# Fitting a nanobody to the strands of a Sphingomonas PepSY domain

This site posed a problem of mixed chemistry. Its strands placed greasy isoleucine and phenylalanine side chains beside serine, threonine and aspartate, while nearby loops added a tyrosine and more charges. A binder had to cover nonpolar surface without leaving buried polar groups unpartnered.

The target was a PepSY domain-containing protein from Sphingomonas, possibly just one domain of it: MNFDRAGWAAERGNYDGESRRGGMVAQLDDAGITVGAARETVRSLLGEPDSTGPAADIYFLGRSATGPSFETYRIDYDSAGKVRAARVQRS

The starting binder was a nanobody (VHH): QVQLVESGGGLVQPGGRLRLSCAASGFKFSMADMQWYRQSPGTERELVAAITADGGTTDYGDSVKGRFTISRDNAKTTVYLEMNSLKPEDTATYYCSAEFFGFPYWGRGTQVTVSS

A model of the two together, with the target as the first chain:
């Protein structure tokens, strides 16, 4: 199934509950979020990150329905601005 | 986007007090850890105080413990630094910092000068 870019974008800023982004993570590799992908390609597909550093972008993935825990998708870049790793992190 | 605007700095005599404010916008304030840092010319920037997003944990630099208090008001999206018993060595530019999803964001700073 193709990555739902519009559905991903619609969840931006949704920090208070469950988010559709969490269910989309399995599709990101096939959509082009792989080791070696350009940071610009990542930003084009996923939009503005929720937080960012010199060599990383962070996208919020949602909270548990029953508690305060949440997940983020962290993308790390090498010195050439290419994806080095992409992974889910739990709070 | 992310904005952190410090205020409340100024000139004060030794033993005096000041209250700094940092108004935040452009992110979910209730999810950010907040910090105050300071820096004097010729020195490294140092942590002054930190407060967690939920307000449950605070931490202080050794030189300010017992004199400074950090607090936050999530309804006003503002973090505060109450500074008491000020000393000439507290003279510095004070910076507000937000850590949001693991990365820091910085304000422009406000000058505090304790008469030396």
């Amino acid at each position: 199934m193709n990555f739902d870019r519009a559905g991903w974008a619609a969840e931006r800023g949704n920090y208070d509950g469950e988010s559709r982004r969490g269910g989309m993570v399995a599709q990101l590799d096939d959509a082009g979020i792989t080791v070696g992908a350009a940071r610009e390609t990542v930003r084009s597909l996923l939009g503005e990150p929720d937080s960012t550093g010199p060599a990383a972008d962070i996208y919020f993935l949602g909270r548990s329905a029953t508690g305060p825990s949440f997940e983020t998708y962290r993308i790390d870049y090498d010195s050439a601005g290419k994806v080095r790793a992409a992974r889910v992190q739990r709070s | 986007q992310v904005q952190l605007v410090e205020s409340g700095g100024g000139l004060v005599q030794p033993g005096g007090r000041l209250r700094l404010s940092c108004a935040a916008s452009g992110f979910k304030f209730s999810m950010a850890d907040m910090q105050w840092y300071r820096q004097s010319p010729g020195t490294e920037r140092e942590l002054v105080a930190a407060i967690t997003a939920d307000g449950g944990t605070t931490d202080y630099g050794d030189s300010v413990k017992g004199r400074f208090t950090i607090s936050r008001d999530n309804a006003k999206t503002t973090v505060y630094l109450e500074m008491n018993s000020l000393k000439p060595e507290d003279t510095a530019t004070y910076y507000c910092s937000a850590e949001f999803f693991g990365f820091p964001y910085w304000g422009r700073g406000t000058q505090v000068t304790v008469s030396s």

All structures and binding effects described here were computed, not measured. Numbering runs sequentially along each chain, without an antibody scheme. Every change was made to the nanobody and compared with the baseline, the best design up to that point.

## F103D and Y105S

In CDR3, Phe103 lay against the target's Thr52, Gly53, Ala56 and Ile58, while Tyr105 hydrogen-bonded to Ser51 and the Thr52 backbone. With aspartate and serine in their places, predicted affinity fell sharply. No reliable binding mode emerged. Burying a carboxylate is costly, and serine probably lacked tyrosine's reach, but the two effects could not be separated.

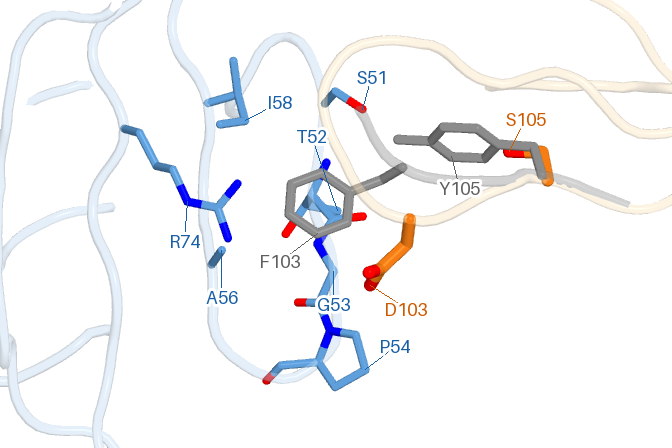
F103D and Y105S overlaid on the earlier pose near target Ser51, Thr52 and Ile58, with old side chains gray, new ones orange and target residues blue. Throughout, dashed lines are the polar contacts of just the one model drawn; only those that persist from model to model count as bonds in the text.

## M31F and F101V

Met31 in CDR1 touched the target's Tyr15, Phe60 and Phe70. Phe101 in CDR3 touched those three plus Asp50, Ser51, Ile58 and Thr72. Changing both was expected to reduce affinity, and the model could not place the variant with confidence. Valine may have underfilled the patch, or the rigid ring at 31 may have fitted less well than flexible methionine.

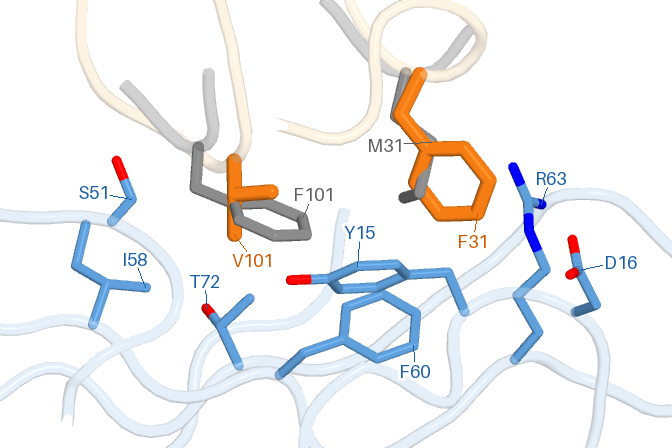
M31F and F101V with target Tyr15, Ile58 and Phe60.

## A53S and F103L

The nanobody's Ala53, in CDR2, had no lasting target contact, whereas Phe103 covered the patch around Ile58. Predicted affinity rose with this pair, which became the baseline.

Leu103 met Ser51, Thr52 and Ile58, giving up Gly53 and Ala56, and the nanobody's Phe100 gained packing against Ser51. Ser53 stayed off the target. A better fit for leucine seemed the likelier explanation, although neither change was tested alone.

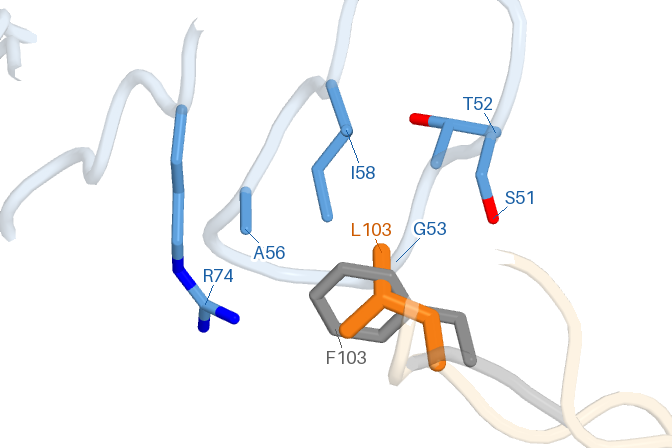
F103L beside target Ser51, Thr52 and Ile58.

## K28P

In this baseline, Lys28 of CDR1 rested on the target's Tyr15. Proline there brought a steep fall in predicted affinity and left the binding mode uncertain. It probably offered the ring less surface and constrained the loop. It also removed a charge that had paired with the target's Asp16 in the starting design.

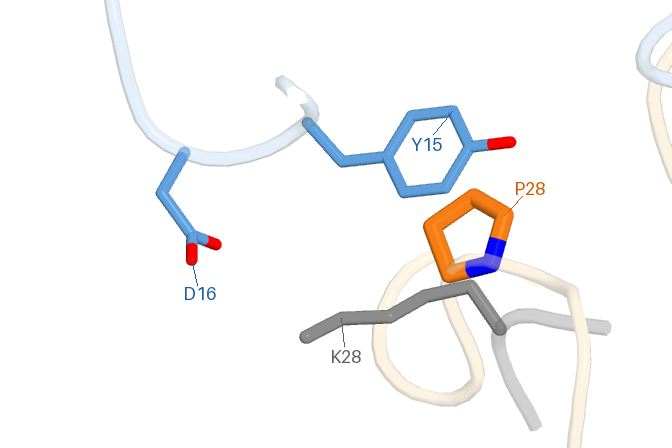
K28P near target Tyr15 and Asp16.

## K28R and L103N

Lys28, on Tyr15, became arginine, and Leu103, on Ser51, Thr52 and Ile58, became asparagine. The combination was expected to reduce affinity greatly, and no convincing complex formed. Arginine preserved the charge, so suspicion fell on the polar amide facing Ile58, without clearing arginine.

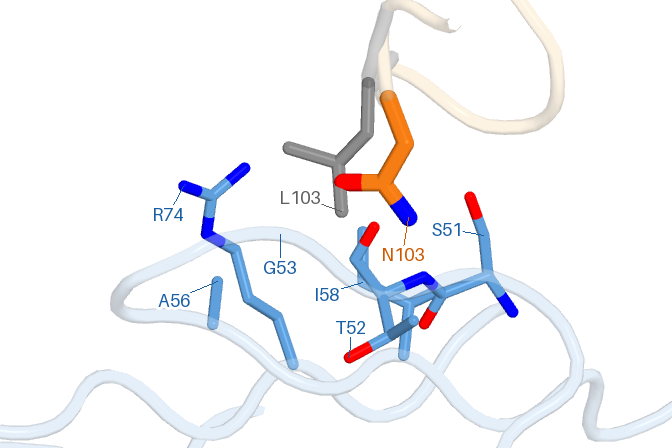
L103N superimposed on the earlier pose, with target Thr52 and Ile58.

## F100P and L103D

Phe100 in CDR3 packed against the target's Ser51 and made a backbone hydrogen bond to it, while Leu103 reached Ile58. Proline and aspartate at these positions sent predicted affinity far down, with no dependable pose. Proline lacks a backbone NH and could have disturbed that bond, and aspartate again put charge against nonpolar surface.

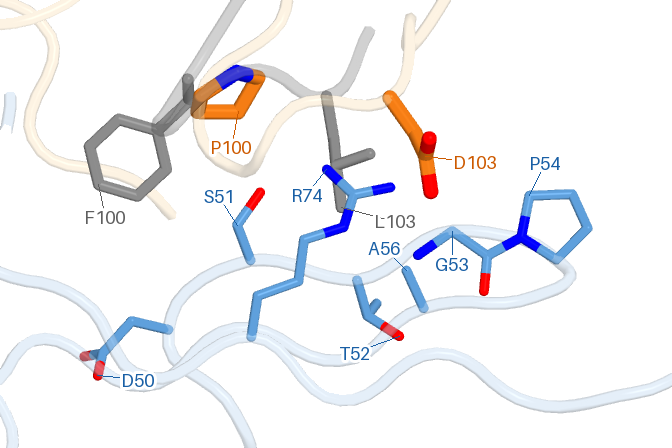
F100P and L103D laid over the earlier pose by target Asp50, Ser51 and Thr52.

## Y105R

This variant replaced only Tyr105, the hydrogen-bond partner of the target's Ser51 and Thr52 backbone. Predicted affinity fell heavily, and the model found no trustworthy placement. Arginine can donate hydrogen bonds too, so the result suggested a need for tyrosine's particular geometry, a hydroxyl held out on a rigid ring.

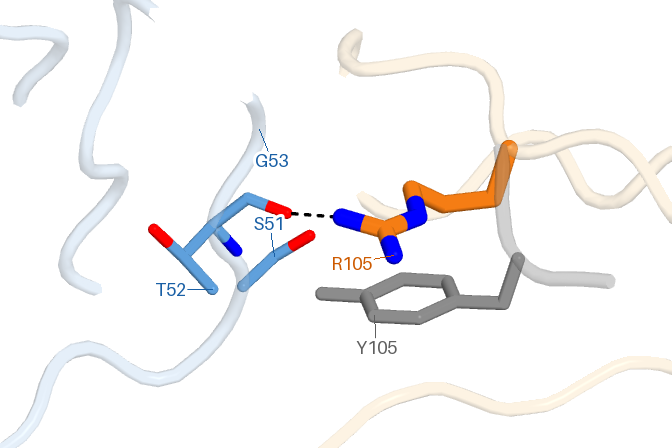
Y105R next to target Ser51, Thr52 and Gly53.

## L103I

Leu103, in contact with Ser51, Thr52 and Ile58, was exchanged for its isomer. The change was expected to enhance affinity and joined the baseline.

Ile103 kept all three contacts and added the target's Gly53. Since size and hydrophobicity hardly changed, shape was the likely cause: branching closer to the backbone may have suited the shallow surface over glycine.

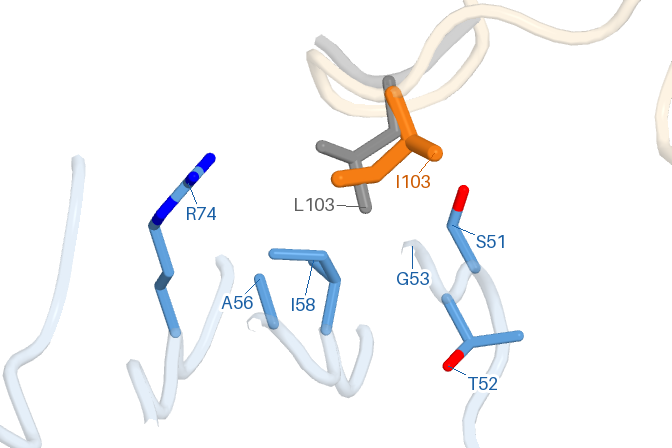
L103I with target Ser51, Thr52, Gly53 and Ile58.

## M31W and F101W

Met31 now touched the target's Tyr15, Phe60, Arg63 and Phe70, sharing the three aromatics with Phe101. When both became tryptophan, predicted affinity fell a long way and the pose became unreliable. Two indoles may have crowded the shared patch.

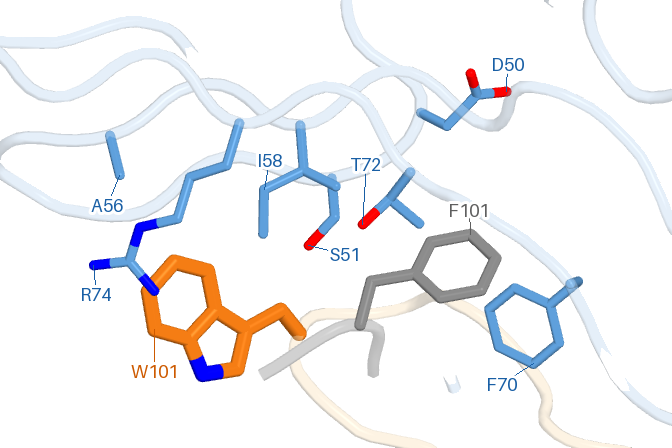
F101W among target Asp50, Ile58, Phe70 and Thr72.

## I103V and Y105I

Ile103 spanned the target's Ser51 to Gly53 and Ile58, alongside the hydrogen bonds from Tyr105. A large reduction in affinity was predicted for the valine and isoleucine pair, and no clear binding mode remained. Isoleucine's side chain could not replace those bonds, and the shorter valine may have loosened the packing.

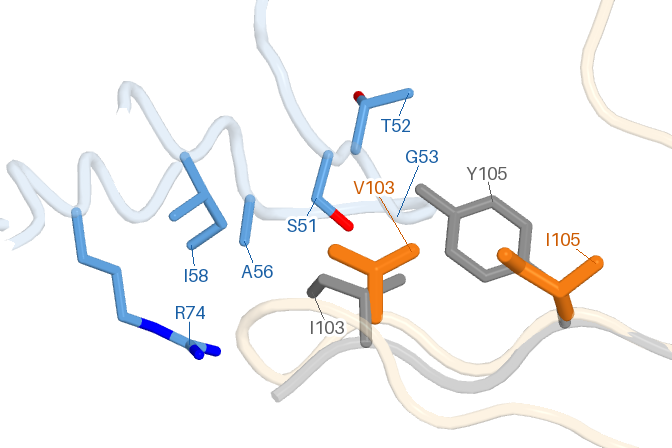
I103V and Y105I placed on the earlier pose near target Ser51, Thr52 and Ile58.

## F100V and Y105H

Both Phe100 and Tyr105 engaged the target's Ser51. Replacing them with valine and histidine was expected to reduce affinity severely, and the complex was poorly defined. Valine offered less packing surface, while histidine, though aromatic and polar, may have been too short to stand in for tyrosine.

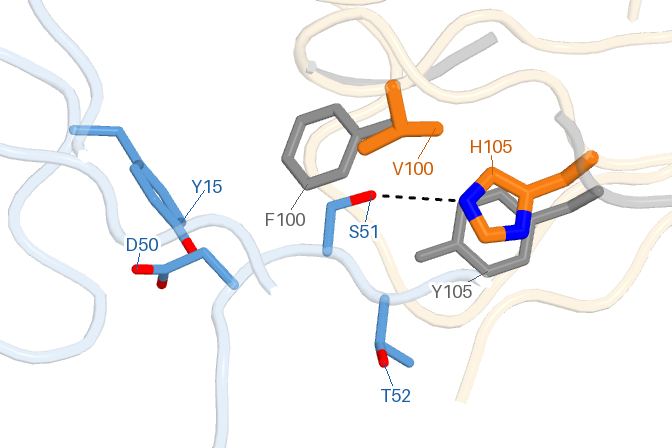
F100V and Y105H around target Asp50, Ser51 and Thr52.

## F100A and I103Q

Alanine removed the Phe100 ring from Ser51, and glutamine replaced Ile103 against Ile58 and its neighbors. Predicted affinity fell substantially, with no credible pose. Both changes gave up hydrophobic surface, so either could have been responsible.

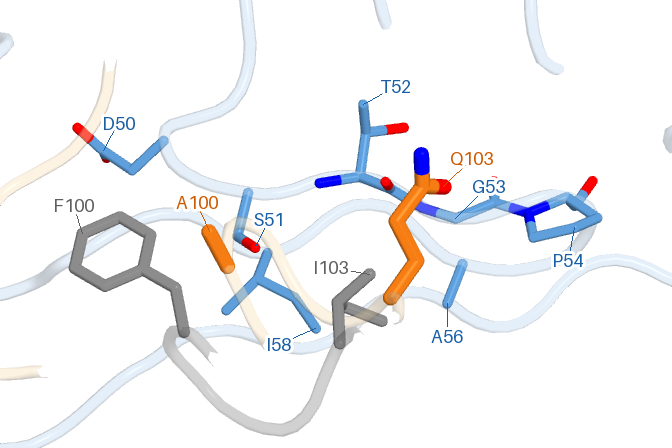
F100A and I103Q overlaid on the earlier pose, with target Ser51, Thr52 and Ile58.

## I103T

Here Ile103, on Ser51, Thr52, Gly53 and Ile58, was changed alone. Threonine was expected to reduce affinity markedly, and the model did not settle on a complex. Because threonine branches at the same carbon, branching alone appeared insufficient. The position probably needed nonpolar bulk as well.

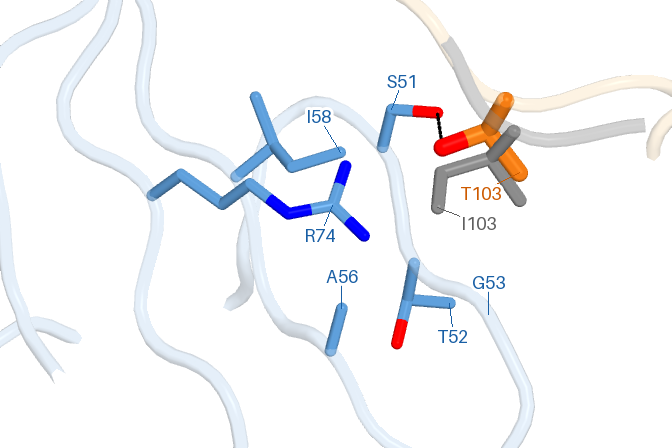
I103T facing target Thr52, Gly53 and Ile58.

## K28P and I103F

In this baseline Lys28 both packed on the target's Tyr15 and formed a salt bridge with Asp16, while Ile103 covered Ser51 to Gly53 and Ile58. With proline and phenylalanine, predicted affinity fell far below the baseline.

This variant did retain a defined pose. Pro28 touched Tyr15 but lost the salt bridge, and Phe103 resumed its starting contacts, trading Ser51 for Ala56. Either shift could have contributed to the drop.

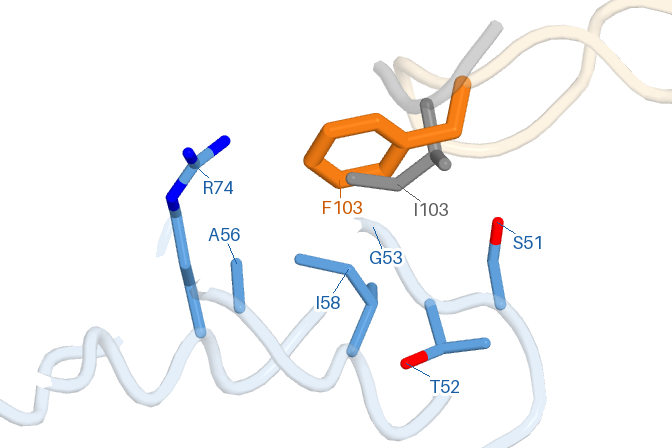
I103F against target Thr52, Gly53, Ala56 and Ile58.

## F100W and F101L

Phe100 engaged Ser51, and Phe101 lay across the target's Tyr15, Asp50, Ser51, Ile58, Phe60, Phe70 and Thr72. Tryptophan and leucine here raised predicted affinity, and both were carried forward.

Trp100 kept the Ser51 interactions, reached Tyr15 and added a hydrogen bond to the Asp50 backbone, plausibly through its indole NH. Leu101 released Tyr15 and Thr72 but held the rest. The smaller leucine may have made room for the indole, so the credit belonged to the pair.

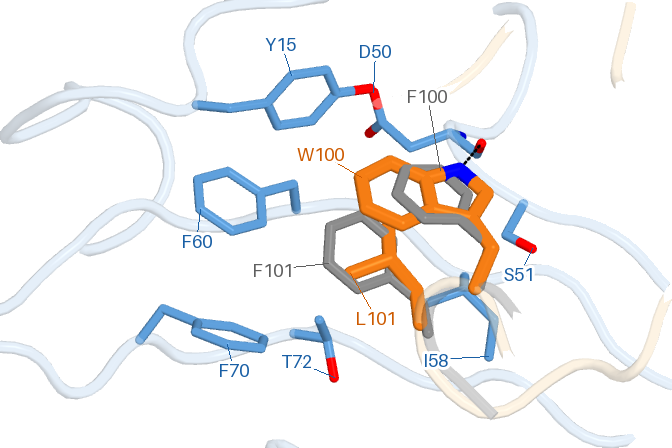
F100W and F101L with target Tyr15, Asp50, Ser51 and Phe60.

## K28L and L101F

Lys28 contacted the target's Tyr15 and Asp16, and Leu101 sat on Asp50, Ser51, Ile58, Phe60 and Phe70. Predicted affinity fell steeply with leucine at 28 and phenylalanine at 101, and the placement became uncertain. Leucine could not form the salt bridge, and the restored ring may have crowded Trp100.

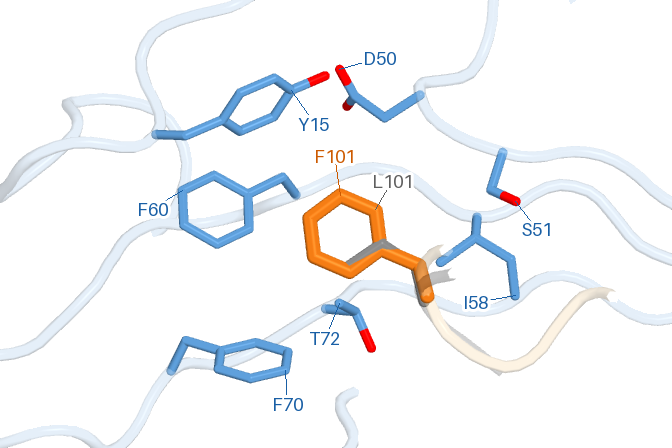
L101F near target Tyr15, Ile58, Phe60 and Phe70.

## What the predictions favored

The best design carried A53S, F100W, F101L and F103I relative to the start: QVQLVESGGGLVQPGGRLRLSCAASGFKFSMADMQWYRQSPGTERELVAAITSDGGTTDYGDSVKGRFTISRDNAKTTVYLEMNSLKPEDTATYYCSAEWLGIPYWGRGTQVTVSS

Its predicted affinity was far above that of the starting nanobody, although the modelled interface was only moderately confident.

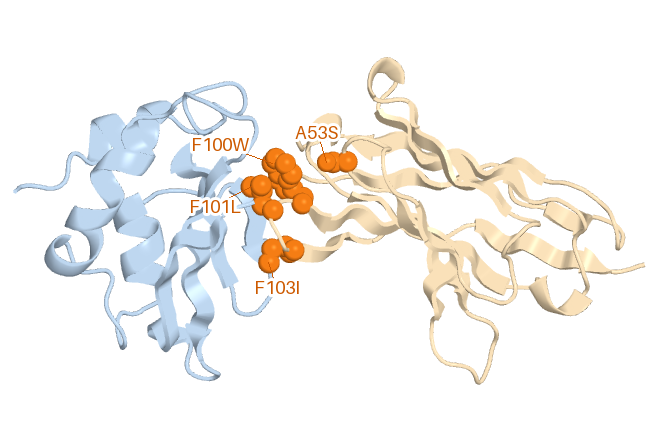
The final complex, with the target pale blue, the nanobody pale orange and side chains that differ from the start as orange spheres.

The predictions favored hydrophobic packing through CDR3, with precisely placed polar partners. Position 103 did best with isoleucine over the target's Gly53 and Ile58. Tryptophan at 100, packing on Tyr15 and bonding to the Asp50 backbone, worked together with leucine at 101 on Ile58, Phe60 and Phe70. Tyr105 supplied hydrogen bonds to Ser51 and Thr52, and every variant lacking it fared much worse. In CDR1, the models favored keeping flexible Met31 on the aromatic patch and Lys28 across Tyr15 and Asp16.

They argued against polar or charged residues at 103, replacing Tyr105, proline at 28, and paired tryptophans at 31 and 101. Small residues at 100 and valine at 101 also looked unfavorable, but appeared only alongside other changes.